# Designing a minibinder against ribosome-binding factor A

This site on ribosome-binding factor A, from an Erysipelotrichia bacterium, asks a binder to cover exposed hydrocarbon while accommodating the charges scattered around it. Its helices present leucines and isoleucines among acidic and basic side chains, and its strands add a mix of polar and nonpolar groups. All structures and binding effects here are model predictions, so experiments could show otherwise.

Target sequence: MSLKKERLQSEILRHLTLIIRDDVKDSSVGYVTVTDVILNNDSSIAKVYVTFLDKYNKDEYRLAALNKAKGLIRSKLSKKLTIRKCPEIIFVLDTSLQKANRIDEIISQLNKEEEK

Starting binder, a three-helix design of 94 residues: RDYSARYLFVRVLELLEEIIDYLQRGDLRGARRTLREARRAIRAYERRVRRQYAFFRDDPEAYRLLREAFREKIRTLRRLFRDIERIVRRRERR

Each mutant is made from, and compared with, the best binder so far, called the template. Mutations are always in the binder.

Mutant 1. Leu16Phe enlarges a first-helix residue that only grazes target Ile103. Predicted binding is unchanged, and the template stays. The ring lies more fully against Ile103, but binder Ile20 loses target Ile107, which may offset the added contact.

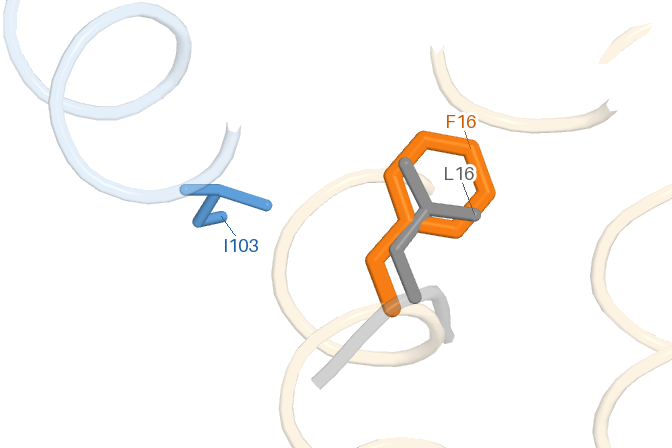
Leu16Phe beside target Ile103, with the old side chain gray, the new one orange and target residues blue. Dashes in these pictures mark polar contacts in a single prediction; some don't hold up in repeat predictions, and the text doesn't count them.

Mutant 2. Arg6Tyr replaces a first-helix arginine that touches target Thr35, Tyr49 and Asp94, forms a salt bridge with Asp36 and shares a backbone hydrogen bond with Thr35. The result is a predicted gain, and this becomes the template. Tyrosine rests against Asp36, Tyr49 and Asp94, with a backbone hydrogen bond to Asp36, while binder Arg51 gains a salt bridge to target Glu6. The binder appears to reseat, so the benefit may come from the new pose as well as the ring's fit against the strands.

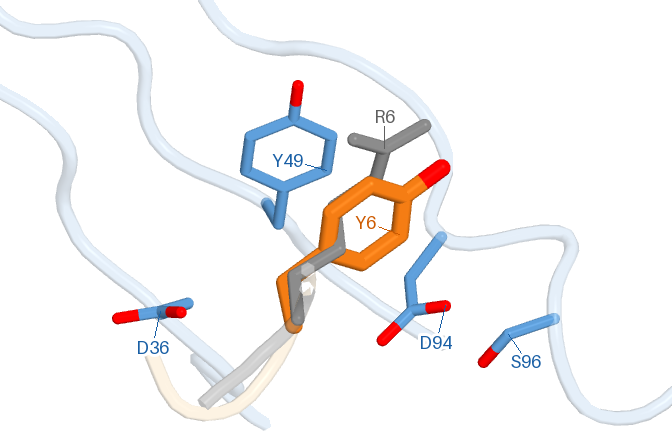
Arg6Tyr near target Asp36, Tyr49, Asp94 and Ser96, with the old binder laid onto the new pose.

Mutant 3. Thr76Ser removes a methyl group from a third-helix residue touching target Leu97. The mutant scores level with the template and is set aside. Serine only brushes Leu97 and Ala100, but binder Phe9 gains contact with Ala100, perhaps compensating.

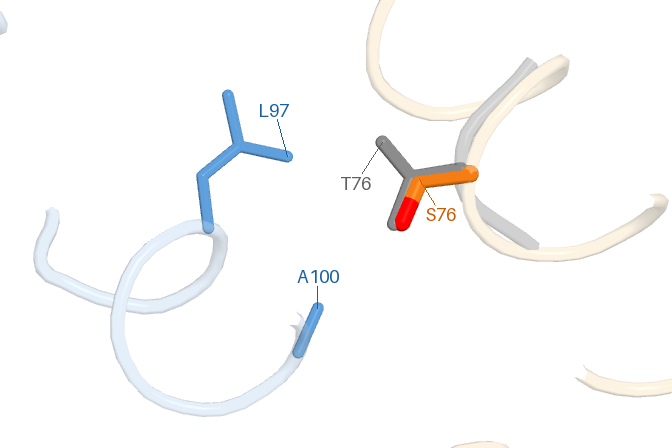
Thr76Ser beside target Leu97 and Ala100.

Mutant 4. Tyr7Phe, Arg48His and Leu80Phe alter residues that meet, respectively, target Ile38, Glu6, and the patch of Ala100, Asp104 and Ile107. Together they are predicted to destabilize the complex and are dropped. Phe7 leaves Ile38, His48 hydrogen-bonds to Glu6, and Phe80 also reaches Ile103. Binder Ile20 loses target Ile107, and binder Glu72 and Thr76 lose target Leu97. The bulkier Phe80 may pry the helices apart, though its effect is not isolated.

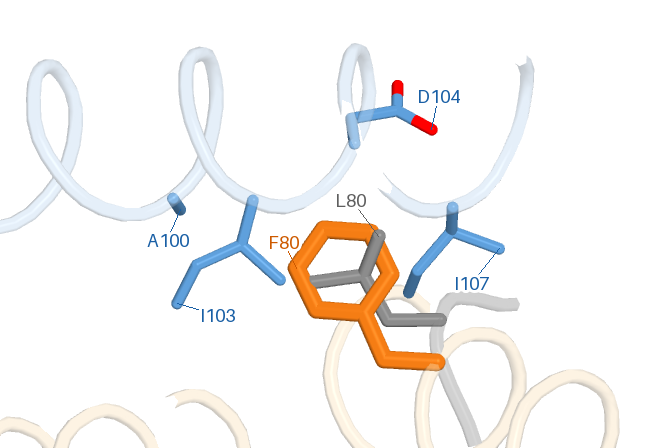
Leu80Phe among target Ala100, Ile103, Asp104 and Ile107.

Mutant 5. Arg79Ser shortens a third-helix residue that forms a salt bridge with target Asp104. There is no appreciable predicted change, so arginine stays. Serine makes no lasting target contact, suggesting that the bridge is worth little, as is common for ion pairs exposed to water.

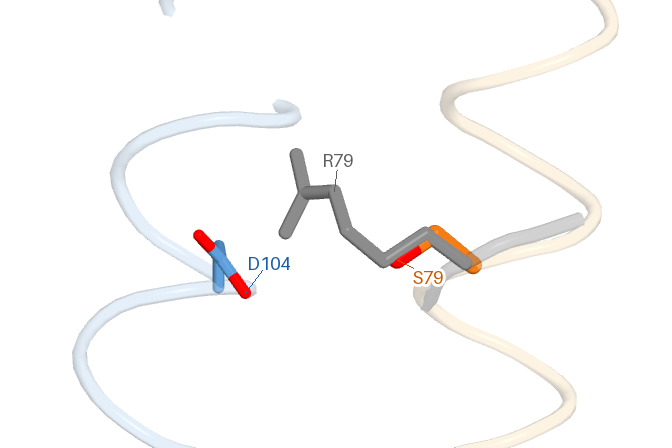
Arg79Ser near target Asp104.

Mutant 6. Phe56Tyr adds a hydroxyl to a second-helix ring lying against target Ser10 and Arg14. The two designs score alike, and the template is retained. Tyrosine keeps those contacts and hydrogen-bonds to the Ser10 backbone, which may merely repay the cost of taking the hydroxyl out of water.

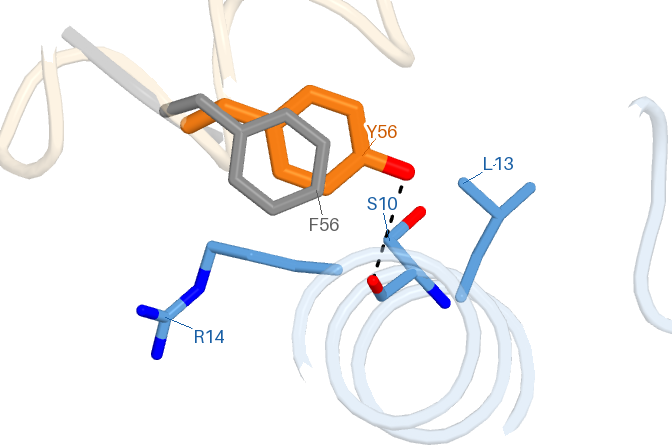
Phe56Tyr beside target Ser10, Leu13 and Arg14.

Mutant 7. Ala5Pro, Gln52Arg and Phe56Leu come together. Ala5 makes a backbone hydrogen bond to target Asp36, Gln52 skims target Ser10, Leu13 and Asp36, and Phe56 covers Ser10 and Arg14. Predicted binding is improved, and all three enter the template. Arg52 forms a salt bridge with Asp36, hydrogen-bonds to Ser10 and lies along Leu13. Pro5 loses the backbone bond, and Leu56 keeps Arg14. Arginine's long, charged side chain plausibly suits this mixed surface, but the credit belongs to the set.

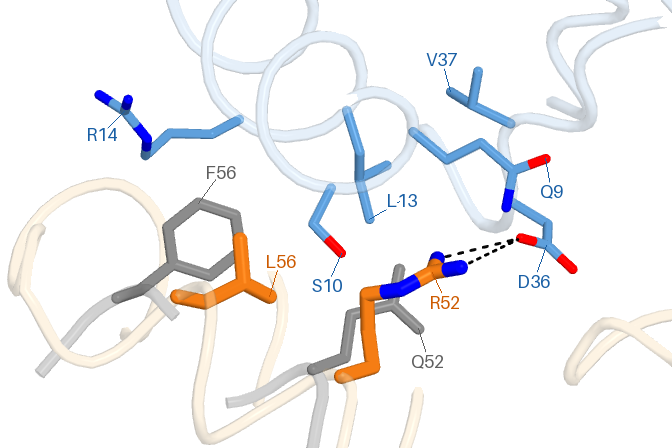
Gln52Arg and Phe56Leu near target Ser10, Leu13, Arg14 and Asp36.

Mutant 8. Pro5Ile, Leu65Ile and Ile87Val change a residue grazing target Asp36, one touching Thr17 and Arg21, and one touching Leu110, Asn111 and Glu114. The prediction hardly moves, and none is kept. Ile5 restores the backbone bond to Asp36, as proline cannot, while Ile65 gives up Arg21 and Val87 gives up Glu114. These changes may cancel.

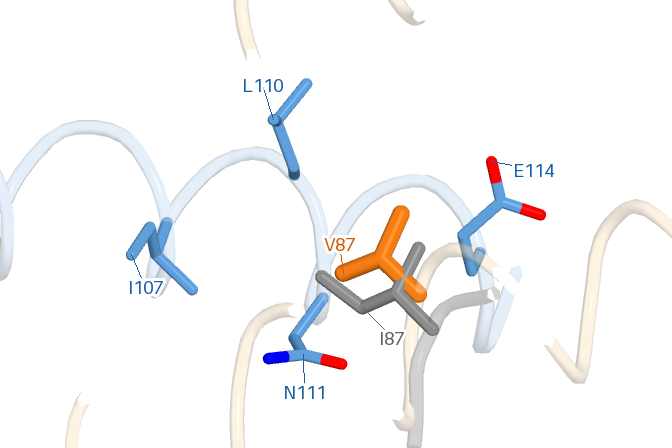
Ile87Val beside target Ile107, Leu110, Asn111 and Glu114.

Mutant 9. Glu17Gln and Lys73Ser remove two charges. Glu17 pairs with target Lys99 and touches Ile103, while Lys73 pairs with target Asp94, hydrogen-bonds to Ser96 and touches Leu97. Predicted binding is essentially unchanged, leaving the template in place. Both salt bridges vanish and Ser73 has no stable partner. A new bridge from binder Arg52 to target Glu6 may compensate, or the old pairs may contribute little.

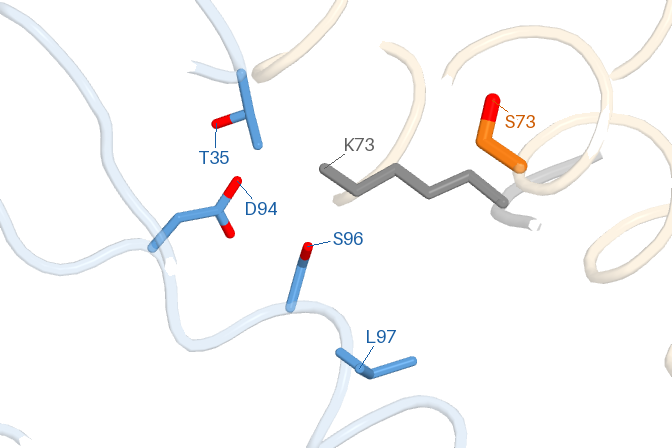
Lys73Ser near target Thr35, Asp94, Ser96 and Leu97.

Mutant 10. Asp2Met and Arg90Lys sit near the binder's ends, where Asp2 touches target Met1 and Arg90 skims target Asn111 and Glu114. The pair is neutral by the score and is not adopted. Met2 only grazes Met1, and Lys90 only grazes Glu114, so both positions seem peripheral.

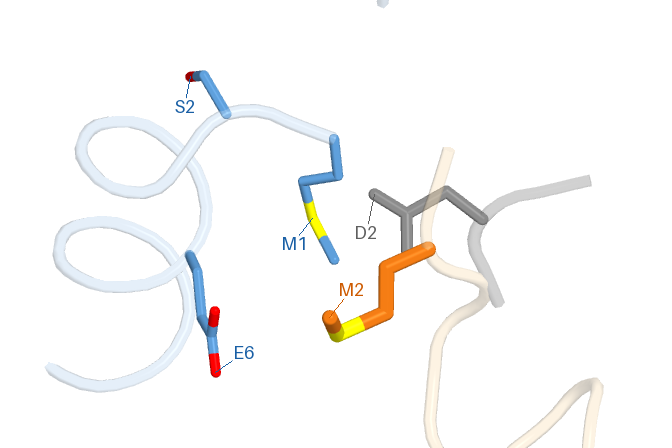
Asp2Met near target Met1, Ser2 and Glu6.

Mutant 11. Leu16Arg and Arg91Gln replace a leucine in light contact with target Ile103 and an arginine paired with target Glu114. A large predicted loss follows, and the template stands. Arg16 presses against Ile103, and Gln91 trades the salt bridge for a hydrogen bond. Binder Leu13, Glu17 and Leu80 lose target Ile103, Lys99 and Ile107, respectively. Since position 16 tolerated phenylalanine, charge in this nonpolar seam is a likelier culprit than size, although Gln91 may contribute.

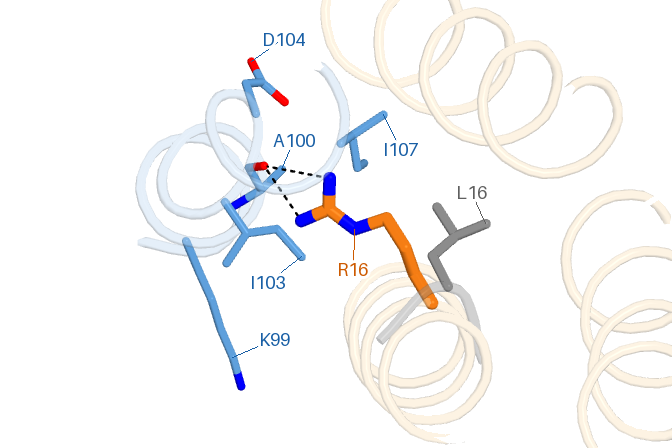
Leu16Arg among target Lys99, Ala100, Ile103, Asp104 and Ile107.

Mutant 12. Leu65Ile and Lys73Arg alter the third helix, where Leu65 touches target Thr17 and Arg21, and Lys73 engages target Asp94, Ser96 and Leu97. This mutant scores above the template and replaces it. Ile65 retains only Thr17, while Arg73 keeps lysine's partners and adds Thr35. Binder Phe9 gains target Leu97, and binder Arg52 bridges to target Glu6. The broad guanidinium group may fit better between strand and helix, but neither mutation is tested alone.

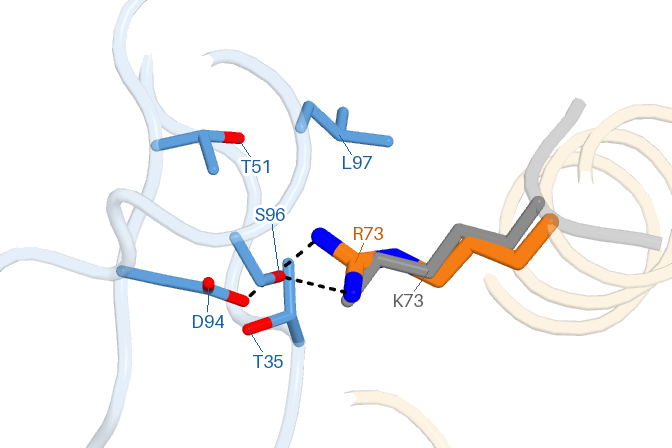
Lys73Arg among target Thr35, Thr51, Asp94, Ser96 and Leu97.

Mutant 13. Ile20Gln and Phe70Gln put amides in place of an isoleucine covering target Ile106, Ile107 and Leu110 and a ring skimming target Thr35. Predicted binding is reduced, so both are discarded. Gln20 holds only Ile106, while Gln70 still skims Thr35. Uncovering the hydrophobic patch is a likely cost, though losing Phe70 could also disturb the binder's own packing.

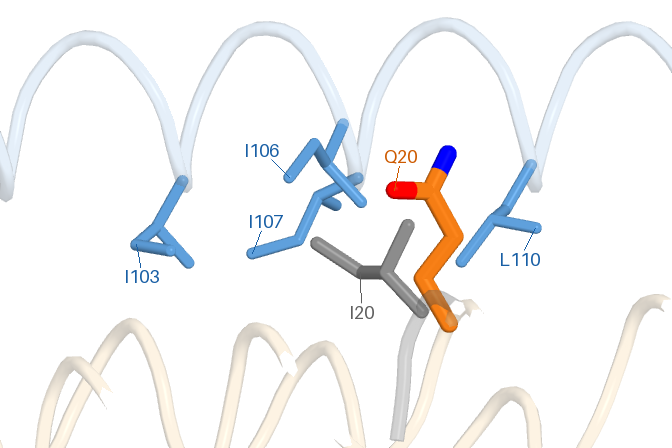
Ile20Gln beside target Ile103, Ile106, Ile107 and Leu110.

Mutant 14. Glu17Asp shortens the first-helix acid that pairs with target Lys99 and touches Ile103. No real predicted difference emerges, and glutamate stays. Aspartate preserves both contacts, probably because the flexible lysine can adjust.

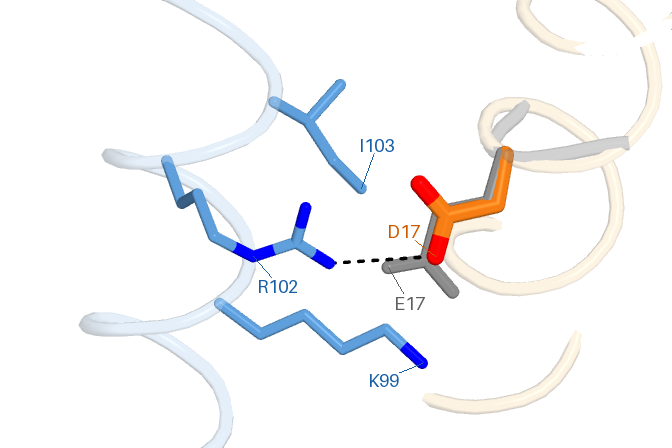
Glu17Asp near target Lys99, Arg102 and Ile103.

Mutant 15. Arg51His and Arg90Asn replace an arginine paired with target Glu6 and another grazing target Asn111 and Glu114. The mutant ties with the template, which is kept. His51 touches Glu6 without a salt bridge, and Asn90 loses steady contact. Binder Arg52 also pairs with Glu6 in the template, which may make Arg51 redundant.

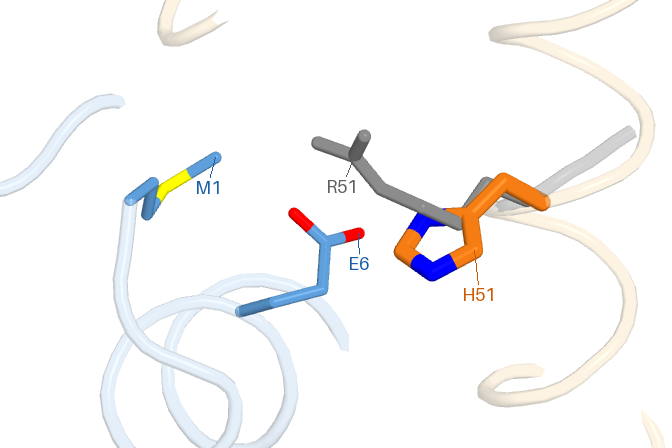
Arg51His near target Met1 and Glu6.

Mutant 16. Ile20Val, Phe55Tyr and Arg73Leu span all three helices. Ile20 covers target Ile106, Ile107 and Leu110; Phe55 lies on target Leu3, Glu6, Arg7 and Ser10; and Arg73 engages target Thr35, Asp94, Ser96 and Leu97. The combination is inferior by the score and is dropped. Val20 keeps only Ile106, Tyr55 loses Leu3, and Leu73 merely brushes Leu97. Any could matter, but the retreat at position 20 echoes mutant 13.

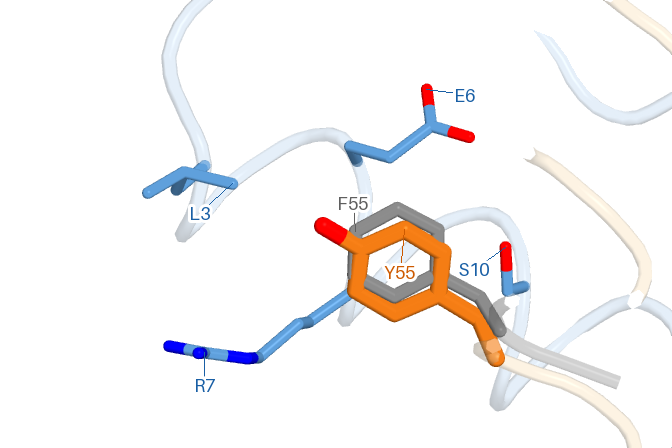
Phe55Tyr beside target Leu3, Glu6, Arg7 and Ser10.

Mutant 17. Asp83Gly removes a third-helix acid lying close to the like charge of target Asp104. Predicted binding stays about the same, and the template is unchanged. The repulsion disappears and a backbone hydrogen bond to target Asn111 forms, but glycine's poor helix propensity may cancel the benefit.

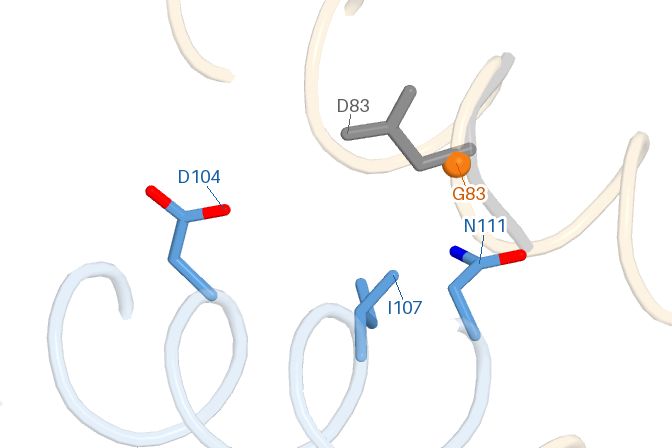
Asp83Gly near target Asp104, Ile107 and Asn111.

The best design is mutant 12, carrying Ala5Pro, Arg6Tyr, Gln52Arg, Phe56Leu, Leu65Ile and Lys73Arg. It scores far above the starting binder, and its interface is predicted with confidence.

Final sequence: RDYSPYYLFVRVLELLEEIIDYLQRGDLRGARRTLREARRAIRAYERRVRRRYAFLRDDPEAYRILREAFRERIRTLRRLFRDIERIVRRRERR

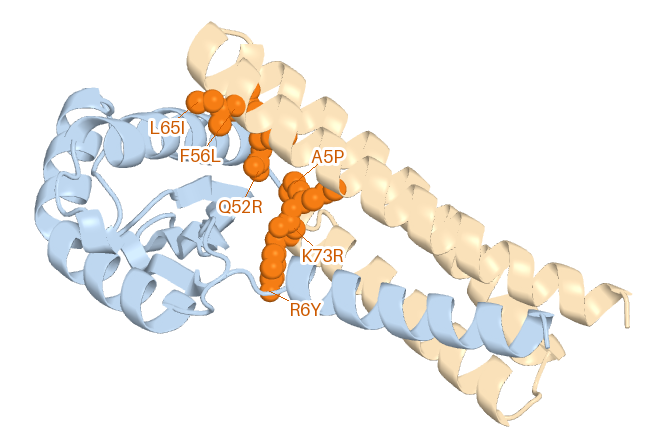
The final complex, with the target pale blue, the binder pale orange and side chains that differ from the start as orange spheres.

The predictions favor a binder that covers the target's helical stripe from Leu97 to Leu110 with nonpolar side chains, here Phe9, Leu13, Leu16, Ile20, Leu80, Ile84 and Ile87. At the strands they favor tyrosine at binder position 6, against target Asp36 and Tyr49, the only gain traced to a single mutation. Binder Phe55 and Leu56 cover the target's first helix. Arginines at binder positions 52 and 73, which combine packing with bridges to target Asp36 and Asp94, each arrive in a favorable combination. The salt bridges from binder positions 17, 51 and 79 appear dispensable. On evidence from combined mutations, the changes to avoid are positive charge at binder position 16, a smaller or polar residue at 20, and possibly extra bulk at 80.